A glutamate on a surface loop is the landmark of this site, with backbone open to hydrogen bonding on either side of it and a partly hydrophobic C-terminal helix nearby. The target is a bacterial methylated-DNA--[protein]-cysteine S-methyltransferase, a DNA repair protein, and the binder is a 121-residue nanobody. All structures and binding effects here are computed, and none has been tested experimentally.

Target sequence: MNTQIHFGFFKSSLGLVAVAASARGVCSITLGDSAAALARDLGQRFREARLTRDDAKLRRELDAVAAFIDDPARGLDLPLDLVGTDFQRRVWRALREIPAGETLSYAEVARRIDAPKSFRAVAQACGANRIALAIPCHRVVRGDGGISGYRWGVDRKRVLLEREARS

Starting nanobody: QVQLVESGGGSVQAGGSLRLSCAASGYDLSRGFVAWFRQAPGKGDERVAVIISRIRSTNYADSVKGRFTISQDNAKNTVYLQMNSLKPEDTALYYCASPDPSSGGGGKFNWGQGTQVTVSS

Predicted starting complex, target first:
């Protein structure tokens, strides 16, 4: 049984954005510089799905993500189709509670999910995030000593955090 | 309750310097951004400086670049604004802001009362 996934693109100030959704909700948001590379990533990530490009079907989702990138304080409240382990989903739900303009360390996220010794596993779950922005892993940083990695580039993470500090 | 208290304002002649402080209680300033705003007579609010200490990010309004420096001492839970080469145009009520954690999603700030800066020519 193949899941039907529709996807679309838009150009933003952070580069090209791909949004994909199943019948259950948005299942992927990714950022990059090449439509071909983003589509290839979707195909690798959703190997058992039927992928169809349809920007018109996803207009509301694409517009919501575009508005969020320009003004993150407004929030991004889209229905999500979270695919991951139970631990990953606990982490990702905790990330969604971090307000724009704030950050947590990996250890702080671990404490919030009642797994205070699991900060390395939290970092791995953040790196496994398939849904940029709506699951705000860019808001998780090292406690001191600087900005940590970001699946879609450290420069994009910095810009997002700086924009969130405007409201 | 989050409380932000500014200090260090006063009167100074053009070309002079002042250092403002914003001390916080009830909120760990390292968790988010801290901003300095100013409101000059007859003008709207201007965000003059922002710091995100955990990522070592600072940003300044063009009107103050090179003259103002924002810094943060997390041990004292305090943010500073060093203001050099002051101009009469810098005359304003200066106040700090941080995210309001009770807002649940951003858009609300905790504000201080402000400290007056007056620069005479």
């Amino acid at each position: 049984m193949n899941t039907q996934i529709h996807f679309g693109f838009f150009k933003s100030s952070l580069g090209l954005v791909a949004v994909a959704a199943s019948a259950r909700g948005v299942c992927s948001i990714t950022l990059g510089d090449s439509a071909a590379a983003l589509a290839r990533d979707l195909g690798q990530r959703f190997r058992e799905a039927r992928l169809t490009r349809d920007d018109a079907k996803l207009r509301r989702e694409l517009d919501a993500v575009a508005a969020f990138i320009d003004d993150p304080a407004r929030g991004l409240d889209l229905p999500l189709d979270l695919v991951g382990t139970d631990f990953q989903r606990r982490v990702w739900r905790a990330l969604r509670e971090i307000p724009a303009g704030e950050t947590l360390s990996y250890a702080e996220v671990a404490r919030r999910i009642d797994a205070p010794k699991s900060f390395r596993a939290v970092a791995q779950a953040c790196g496994a995030n398939r849904i940029a922005l709506a699951i705000p892993c860019h808001r998780v940083v090292r406690g001191d000593g600087g900005i940590s990695g970001y699946r879609w580039g450290v420069d994009r993470k910095r810009v997002l955090l700086e924009r969130e500090a405007r409201s | 309750q989050v409380q932000l208290v500014e200090s260090g304002g006063g009167s100074v002649q053009a070309g002079g310097s002042l250092r403002l402080s914003c001390a916080a209680s009830g909120y760990d300033l390292s968790r988010g951004f801290v901003a300095w705003f100013r409101q000059a007579p007859g003008k709207g609010d201007e965000r003059v400086a922002v710091i995100i200490s955990r990522i070592r990010s600072t940003n300044y309004a063009d009107s103050v670049k090179g003259r103002f420096t924002i810094s943060q001492d997390n041990a004292k839970n305090t943010v500073y604004l060093q203001m050099n080469s002051l101009k009469p145009e810098d005359t304003a009520l200066y106040y700090c802001a941080s995210p309001d954690p009770s807002s649940g999603g951003g858009g609300k700030f905790n504000w201080g009362q402000g400290t007056q800066v007056t620069v005479s020519s």

Numbering runs sequentially along each chain, with no antibody scheme applied. That glutamate is Glu102. In the starting model, the nanobody's CDR1 lies along target Gly101 to Thr103, CDR2 meets the helix around Leu161, Glu162 and Ala165, and CDR3 touches Glu102 and Ser167. Each mutant is compared with the parent sequence, meaning the best design up to that point.

For R56Q in CDR2, the predicted affinity comes out flat. The arginine rests against target Gly145, whereas glutamine only brushes Gly145 and Arg158, and binder Ile52 slips off target Leu161. Neither lost contact seems to matter much, and the parent sequence stays.

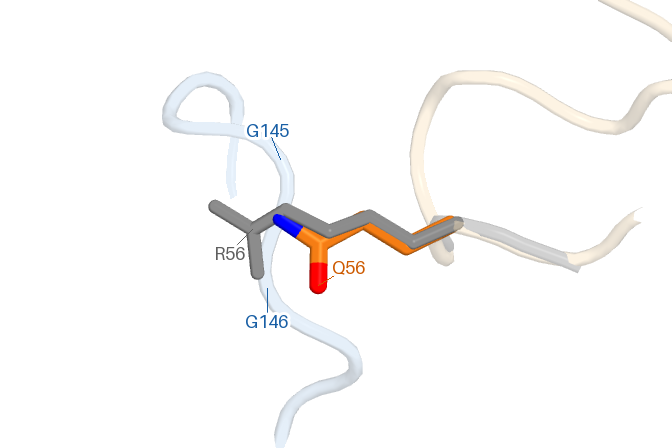
R56Q near target Gly145 and Gly146, with the old side chain gray, the new one orange and target residues blue. Throughout, dashed lines are the polar contacts of just the one model drawn; the description keeps to bonds found in a majority of the models.

My guess from the modeling is that G106L, in CDR3, weakens binding. Neither glycine nor leucine holds a steady target contact here, though binder Arg56 loses touch with target Gly145. The contacts don't really explain the drop, and Gly106 stays.

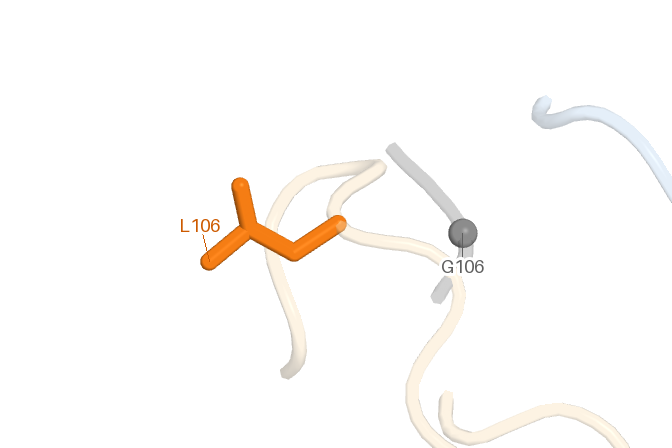
G106L, with the old binder overlaid on the new pose and no target residue close enough to draw.

In comparison to the parent sequence, the binder carrying R31P in CDR1 shows a large predicted loss of affinity. Arg31 forms a salt bridge with target Glu102 and hydrogen bonds to Thr103, including backbone to backbone. With proline, no reliable binding pose emerges. Proline lacks an amide hydrogen and restricts the backbone, so it probably spoils that pairing. The substitution is dropped.

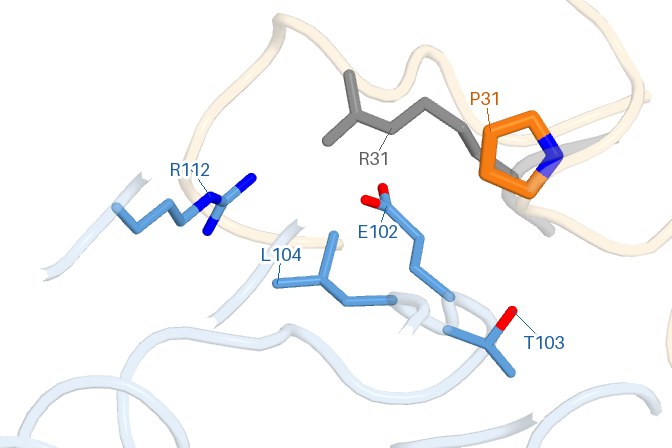
R31P with target Glu102, Thr103, Leu104 and Arg112.

For G104R in CDR3, the predicted affinity goes up. The glycine only grazes target Pro99, while arginine reaches Glu97 and forms a salt bridge. Binder Tyr27 also gains a hydrogen bond to target Glu102, although Ile52 and Arg56 lose their packing against target Leu161 and Gly145. The new polar contacts may outweigh those losses in this background. This mutant becomes the parent sequence.

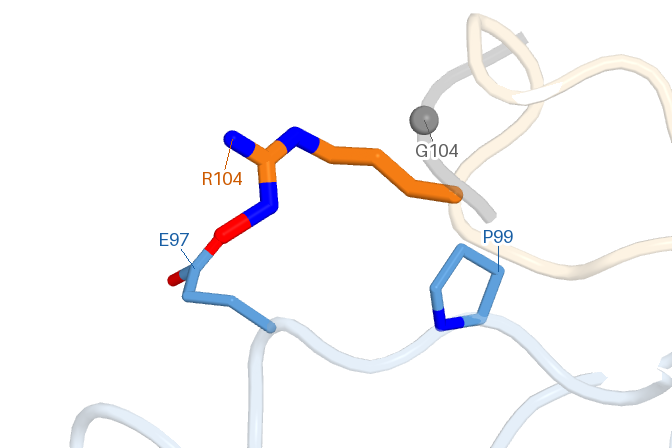
G104R with target Glu97 and Pro99.

Going by the models, I expect that F109K, also in CDR3, strengthens binding a great deal. Phenylalanine leans on target Ser167, whereas lysine hydrogen bonds to that residue's backbone, and binder Ile52 regains target Leu161. Ser167 ends the modeled chain, and such a polar spot plausibly suits an amine better than an aromatic ring. Lys109 joins Arg104 in the parent sequence.

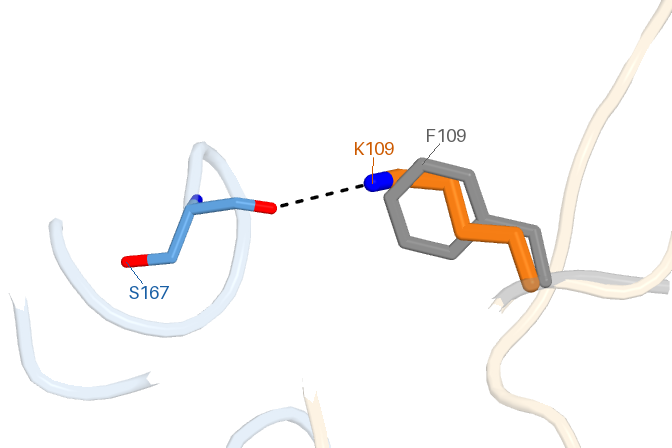
F109K with target Ser167.

Against this new parent, the binder carrying the reversion R104G shows essentially no change in predicted affinity. The salt bridge to target Glu97 disappears, and glycine offers no stable replacement. With Lys109 present, the bridge looks dispensable, but a tie leaves Arg104 in place.

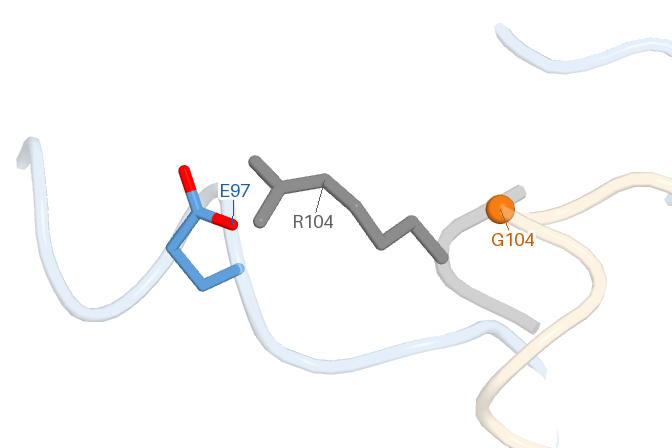
R104G with target Glu97.

With R104H, the affinity prediction is flat. Histidine, shorter and mostly uncharged, gives up the bridge to target Glu97 and makes no lasting contact. This supports the idea that the current parent depends little on that side chain, and it stays unchanged.

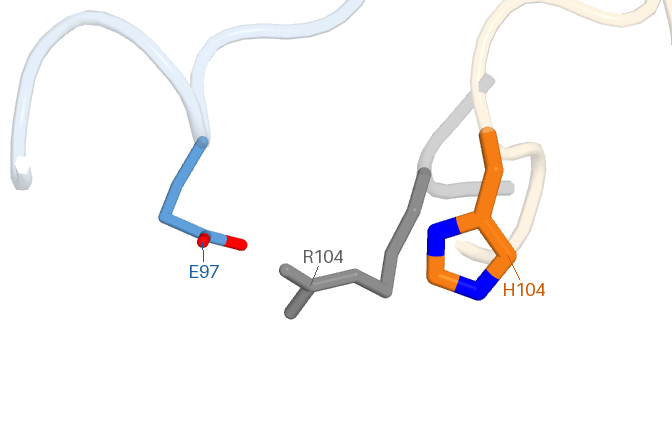
R104H with target Glu97.

My model-based guess is that G32L in CDR1 weakens binding. Glycine sits lightly by target Gly101 and Glu102, and leucine presses against Glu102. Binder Arg31 trades its Glu102 salt bridge for one with Glu108 and settles against target Leu104. Binder Arg31 and Arg54 each lose a hydrogen bond to target Thr103, and binder Asp28 approaches the like-charged Glu108. The extra bulk seems to push CDR1 out of position, so Gly32 stays.

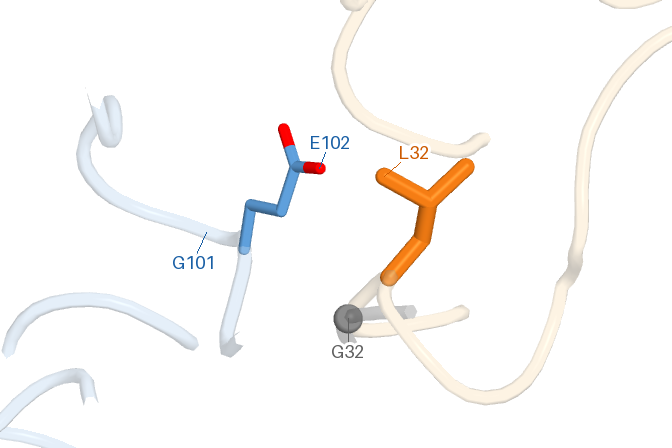
G32L with target Gly101 and Glu102.

Relative to the parent sequence, the binder carrying R56W has about the same predicted affinity. Arginine by now only skims target Asp144 and Arg158, while tryptophan lies against Gly145 and Gly146. Since glutamine was also neutral, this looks like a permissive position where extra surface contact buys little. Arg56 is retained.

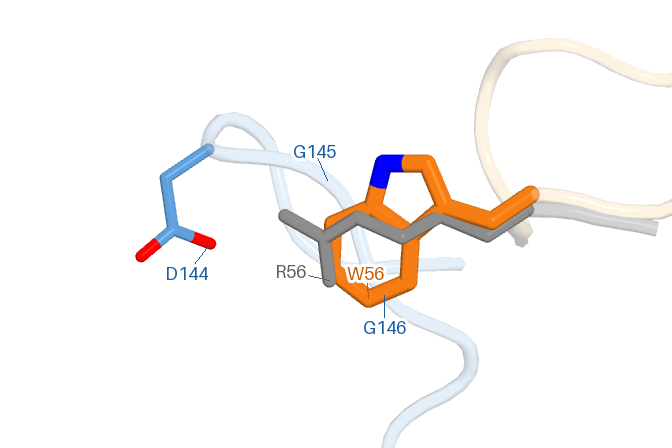
R56W with target Asp144, Gly145 and Gly146.

For I52L in CDR2, the computed affinity holds level. Isoleucine nestles against target Leu161, Glu162 and Ala165, while leucine keeps only Leu161, and binder Arg31 loses a backbone hydrogen bond to target Thr103. A similar aliphatic side chain apparently does well enough, but it doesn't displace Ile52.

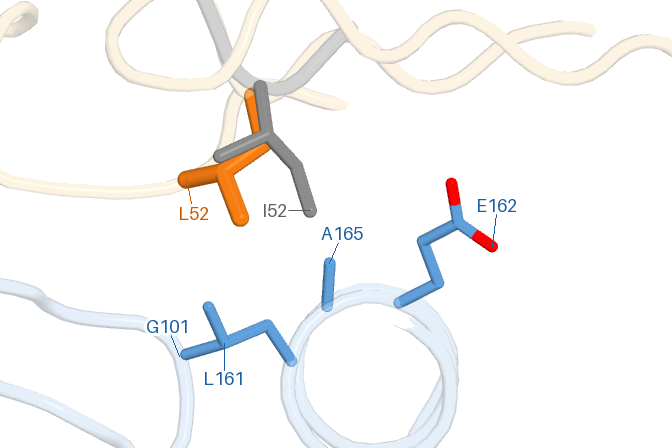
I52L with target Gly101, Leu161, Glu162 and Ala165.

I would predict that D100N in CDR3 leaves binding about unchanged. Aspartate is only marginally in touch with target Glu102, and asparagine has no steady partner. Binder Arg31 again loses a hydrogen bond to target Thr103. Removing a negative charge near a glutamate sounds helpful, but the two may be too loosely associated for it to count. Asp100 stays.

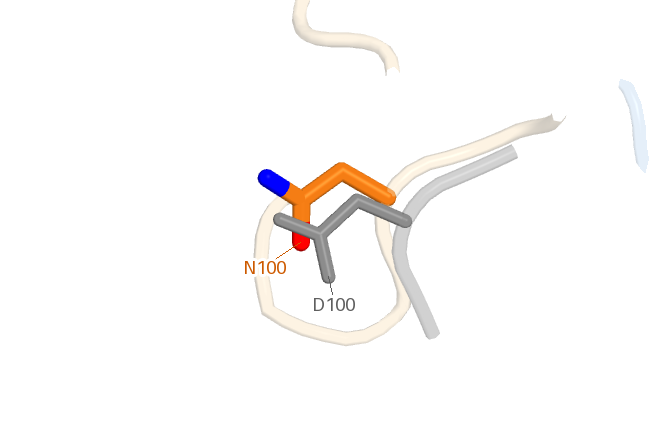
D100N, with no target residue close enough to draw.

In comparison to the current parent, the binder carrying G106L shows no real change in predicted affinity. Glycine now grazes target Ala73 and Ala100. Leucine pairs its backbone with that of Ala100, and binder Gly107 does likewise with target Ala73, while Ile52 loses target Leu161. The same substitution hurt before Arg104 and Lys109 arrived, so its effect seems to depend on the surrounding loop. It is not adopted.

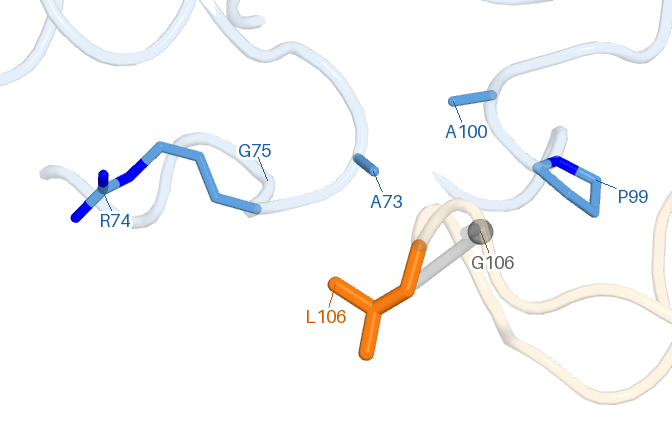
G106L with target Ala73, Arg74, Gly75, Pro99 and Ala100.

For P99R in the binder's CDR3, the predicted affinity falls sharply. The proline rests on target Glu102. Arginine adds a salt bridge to it and touches the target's own Pro99 and Gly101, but binder Phe33 loses its backbone pairing with Gly101, and Arg31 loses a hydrogen bond to target Thr103. I infer that compact, rigid proline lets CDR1 sit properly, which is worth more than the new charge pair. Proline stays.

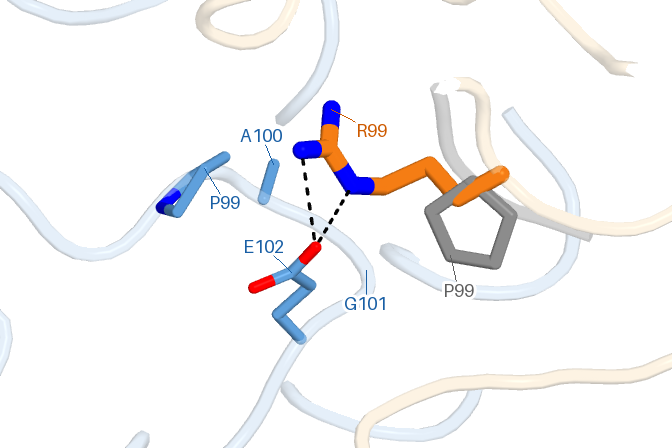
P99R with target Pro99, Ala100, Gly101 and Glu102.

My reading of the prediction is that S57F in CDR2 weakens binding. Serine both touches and hydrogen bonds to target Glu162, and phenylalanine keeps only the touch. Binder Ile52 comes away from target Leu161 and Glu162, and Ile55 loses its backbone hydrogen bond to target Arg158. Binder Arg31 gains packing against Glu102, but the ring probably crowds CDR2 off the helix. Ser57 is kept.

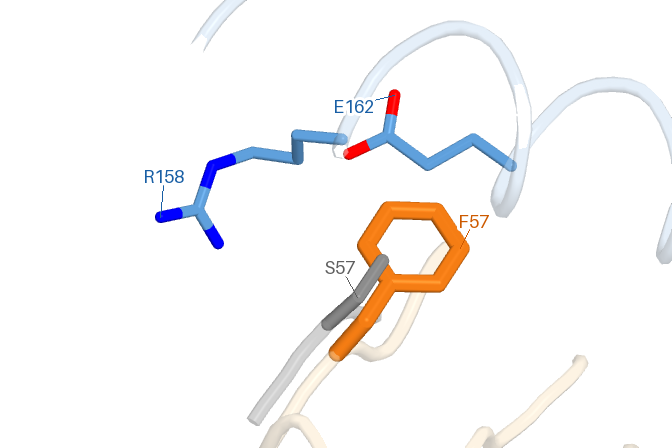
S57F with target Arg158 and Glu162.

Next to the parent sequence, the binder carrying S57K shows a large loss of modeled affinity. Lysine replaces serine's hydrogen bond to target Glu162 with a salt bridge, yet binder Ile52 loses target Leu161, and Arg31 and Arg54 each lose a hydrogen bond to target Thr103. Taken with phenylalanine, this suggests that small size matters more here than complementary charge. Serine remains.

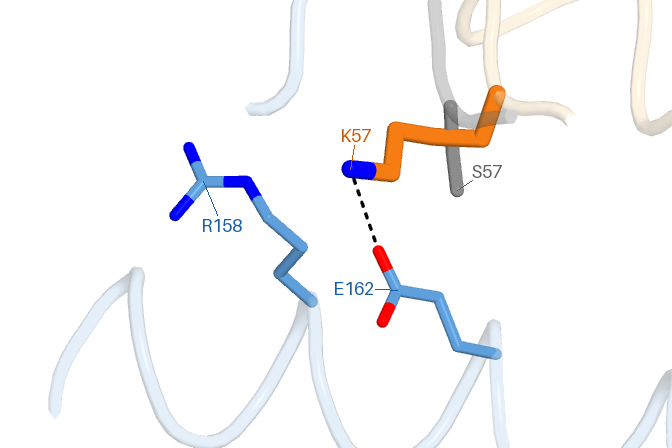
S57K with target Arg158 and Glu162.

For V50M in CDR2, the affinity prediction points down. Valine just reaches target Ala165, while methionine sits firmly against it, and the binder's framework Arg47 shifts its hydrogen bond from the backbone of target Arg166 to that of Ala165. The longer side chain may disturb the fit at the helix end, though the contacts alone don't settle it. Val50 stays.

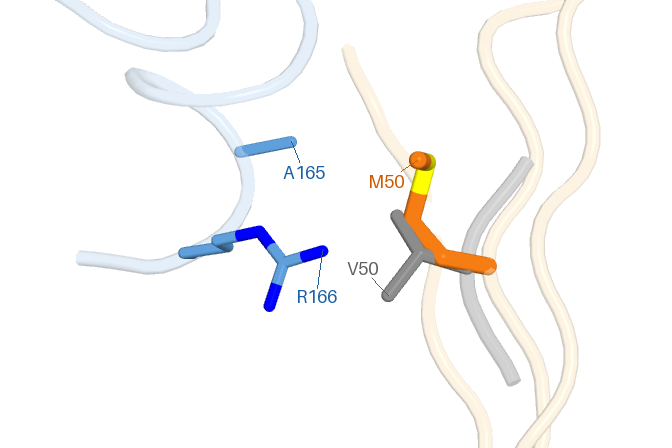
V50M with target Ala165 and Arg166.

My expectation from the models is that R31Y strengthens binding. Tyrosine keeps the backbone pairing with target Thr103 and lies against Leu104. It gives up arginine's Glu102 salt bridge and additional hydrogen bond to Thr103, but also removes a positive charge near target Arg112. Elsewhere, binder Arg56 hydrogen bonds to the backbone of target Asp144, Ser103 meets target Pro99, and Gly105 pairs backbones with target Glu97. Binder Ile52 loses target Leu161, and Arg54 loses its bond to the Thr103 side chain. Hydrophobic contact and reduced repulsion plausibly drive the gain, and Tyr31 is carried forward.

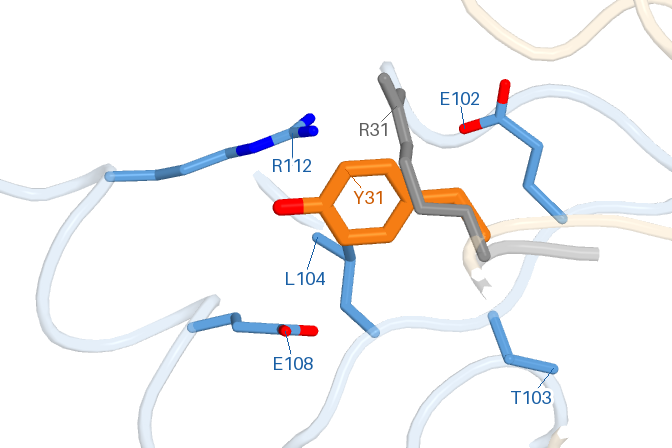
R31Y with target Glu102, Thr103, Leu104, Glu108 and Arg112.

The best design overall combines R31Y, G104R and F109K. It is predicted to bind far better than the starting nanobody, with a confidently modeled interface.

Final nanobody: QVQLVESGGGSVQAGGSLRLSCAASGYDLSYGFVAWFRQAPGKGDERVAVIISRIRSTNYADSVKGRFTISQDNAKNTVYLQMNSLKPEDTALYYCASPDPSSRGGGKKNWGQGTQVTVSS

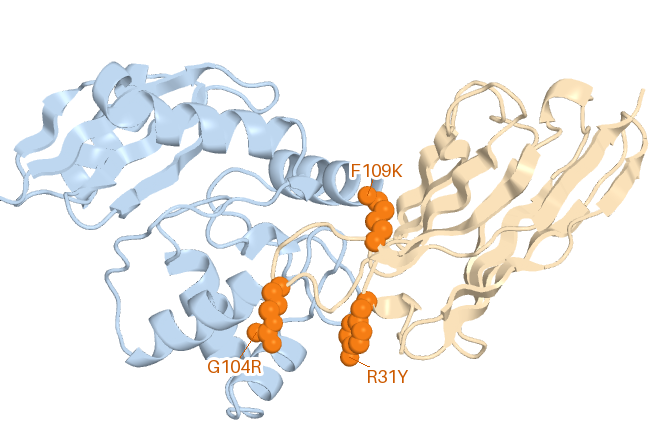
The final complex, with the target pale blue, the binder pale orange and the substituted side chains as orange spheres.

For this target, the predictions favor backbone pairing along the Glu102 loop, with binder positions 31 and 33 meeting target Thr103 and Gly101. That goes with tyrosine at 31, glycine at 32 and proline at 99, while binder Tyr27 hydrogen bonds to Glu102 and Arg54 bridges to target Glu108. Against the C-terminal helix, they favor modest aliphatic side chains at binder positions 50, 52 and 55, a small hydrogen-bonding serine at 57 facing Glu162, and lysine at 109 for the target's chain end. Binder positions 56 and 100 look tolerant, as does 104 once Lys109 is present.

The predictions argue against proline at binder position 31 and larger side chains at 32, 50, 57 or 99. Above all, be wary of salt bridges that cost existing contacts: those added to target Glu102 and Glu162 both come with large predicted losses in binding.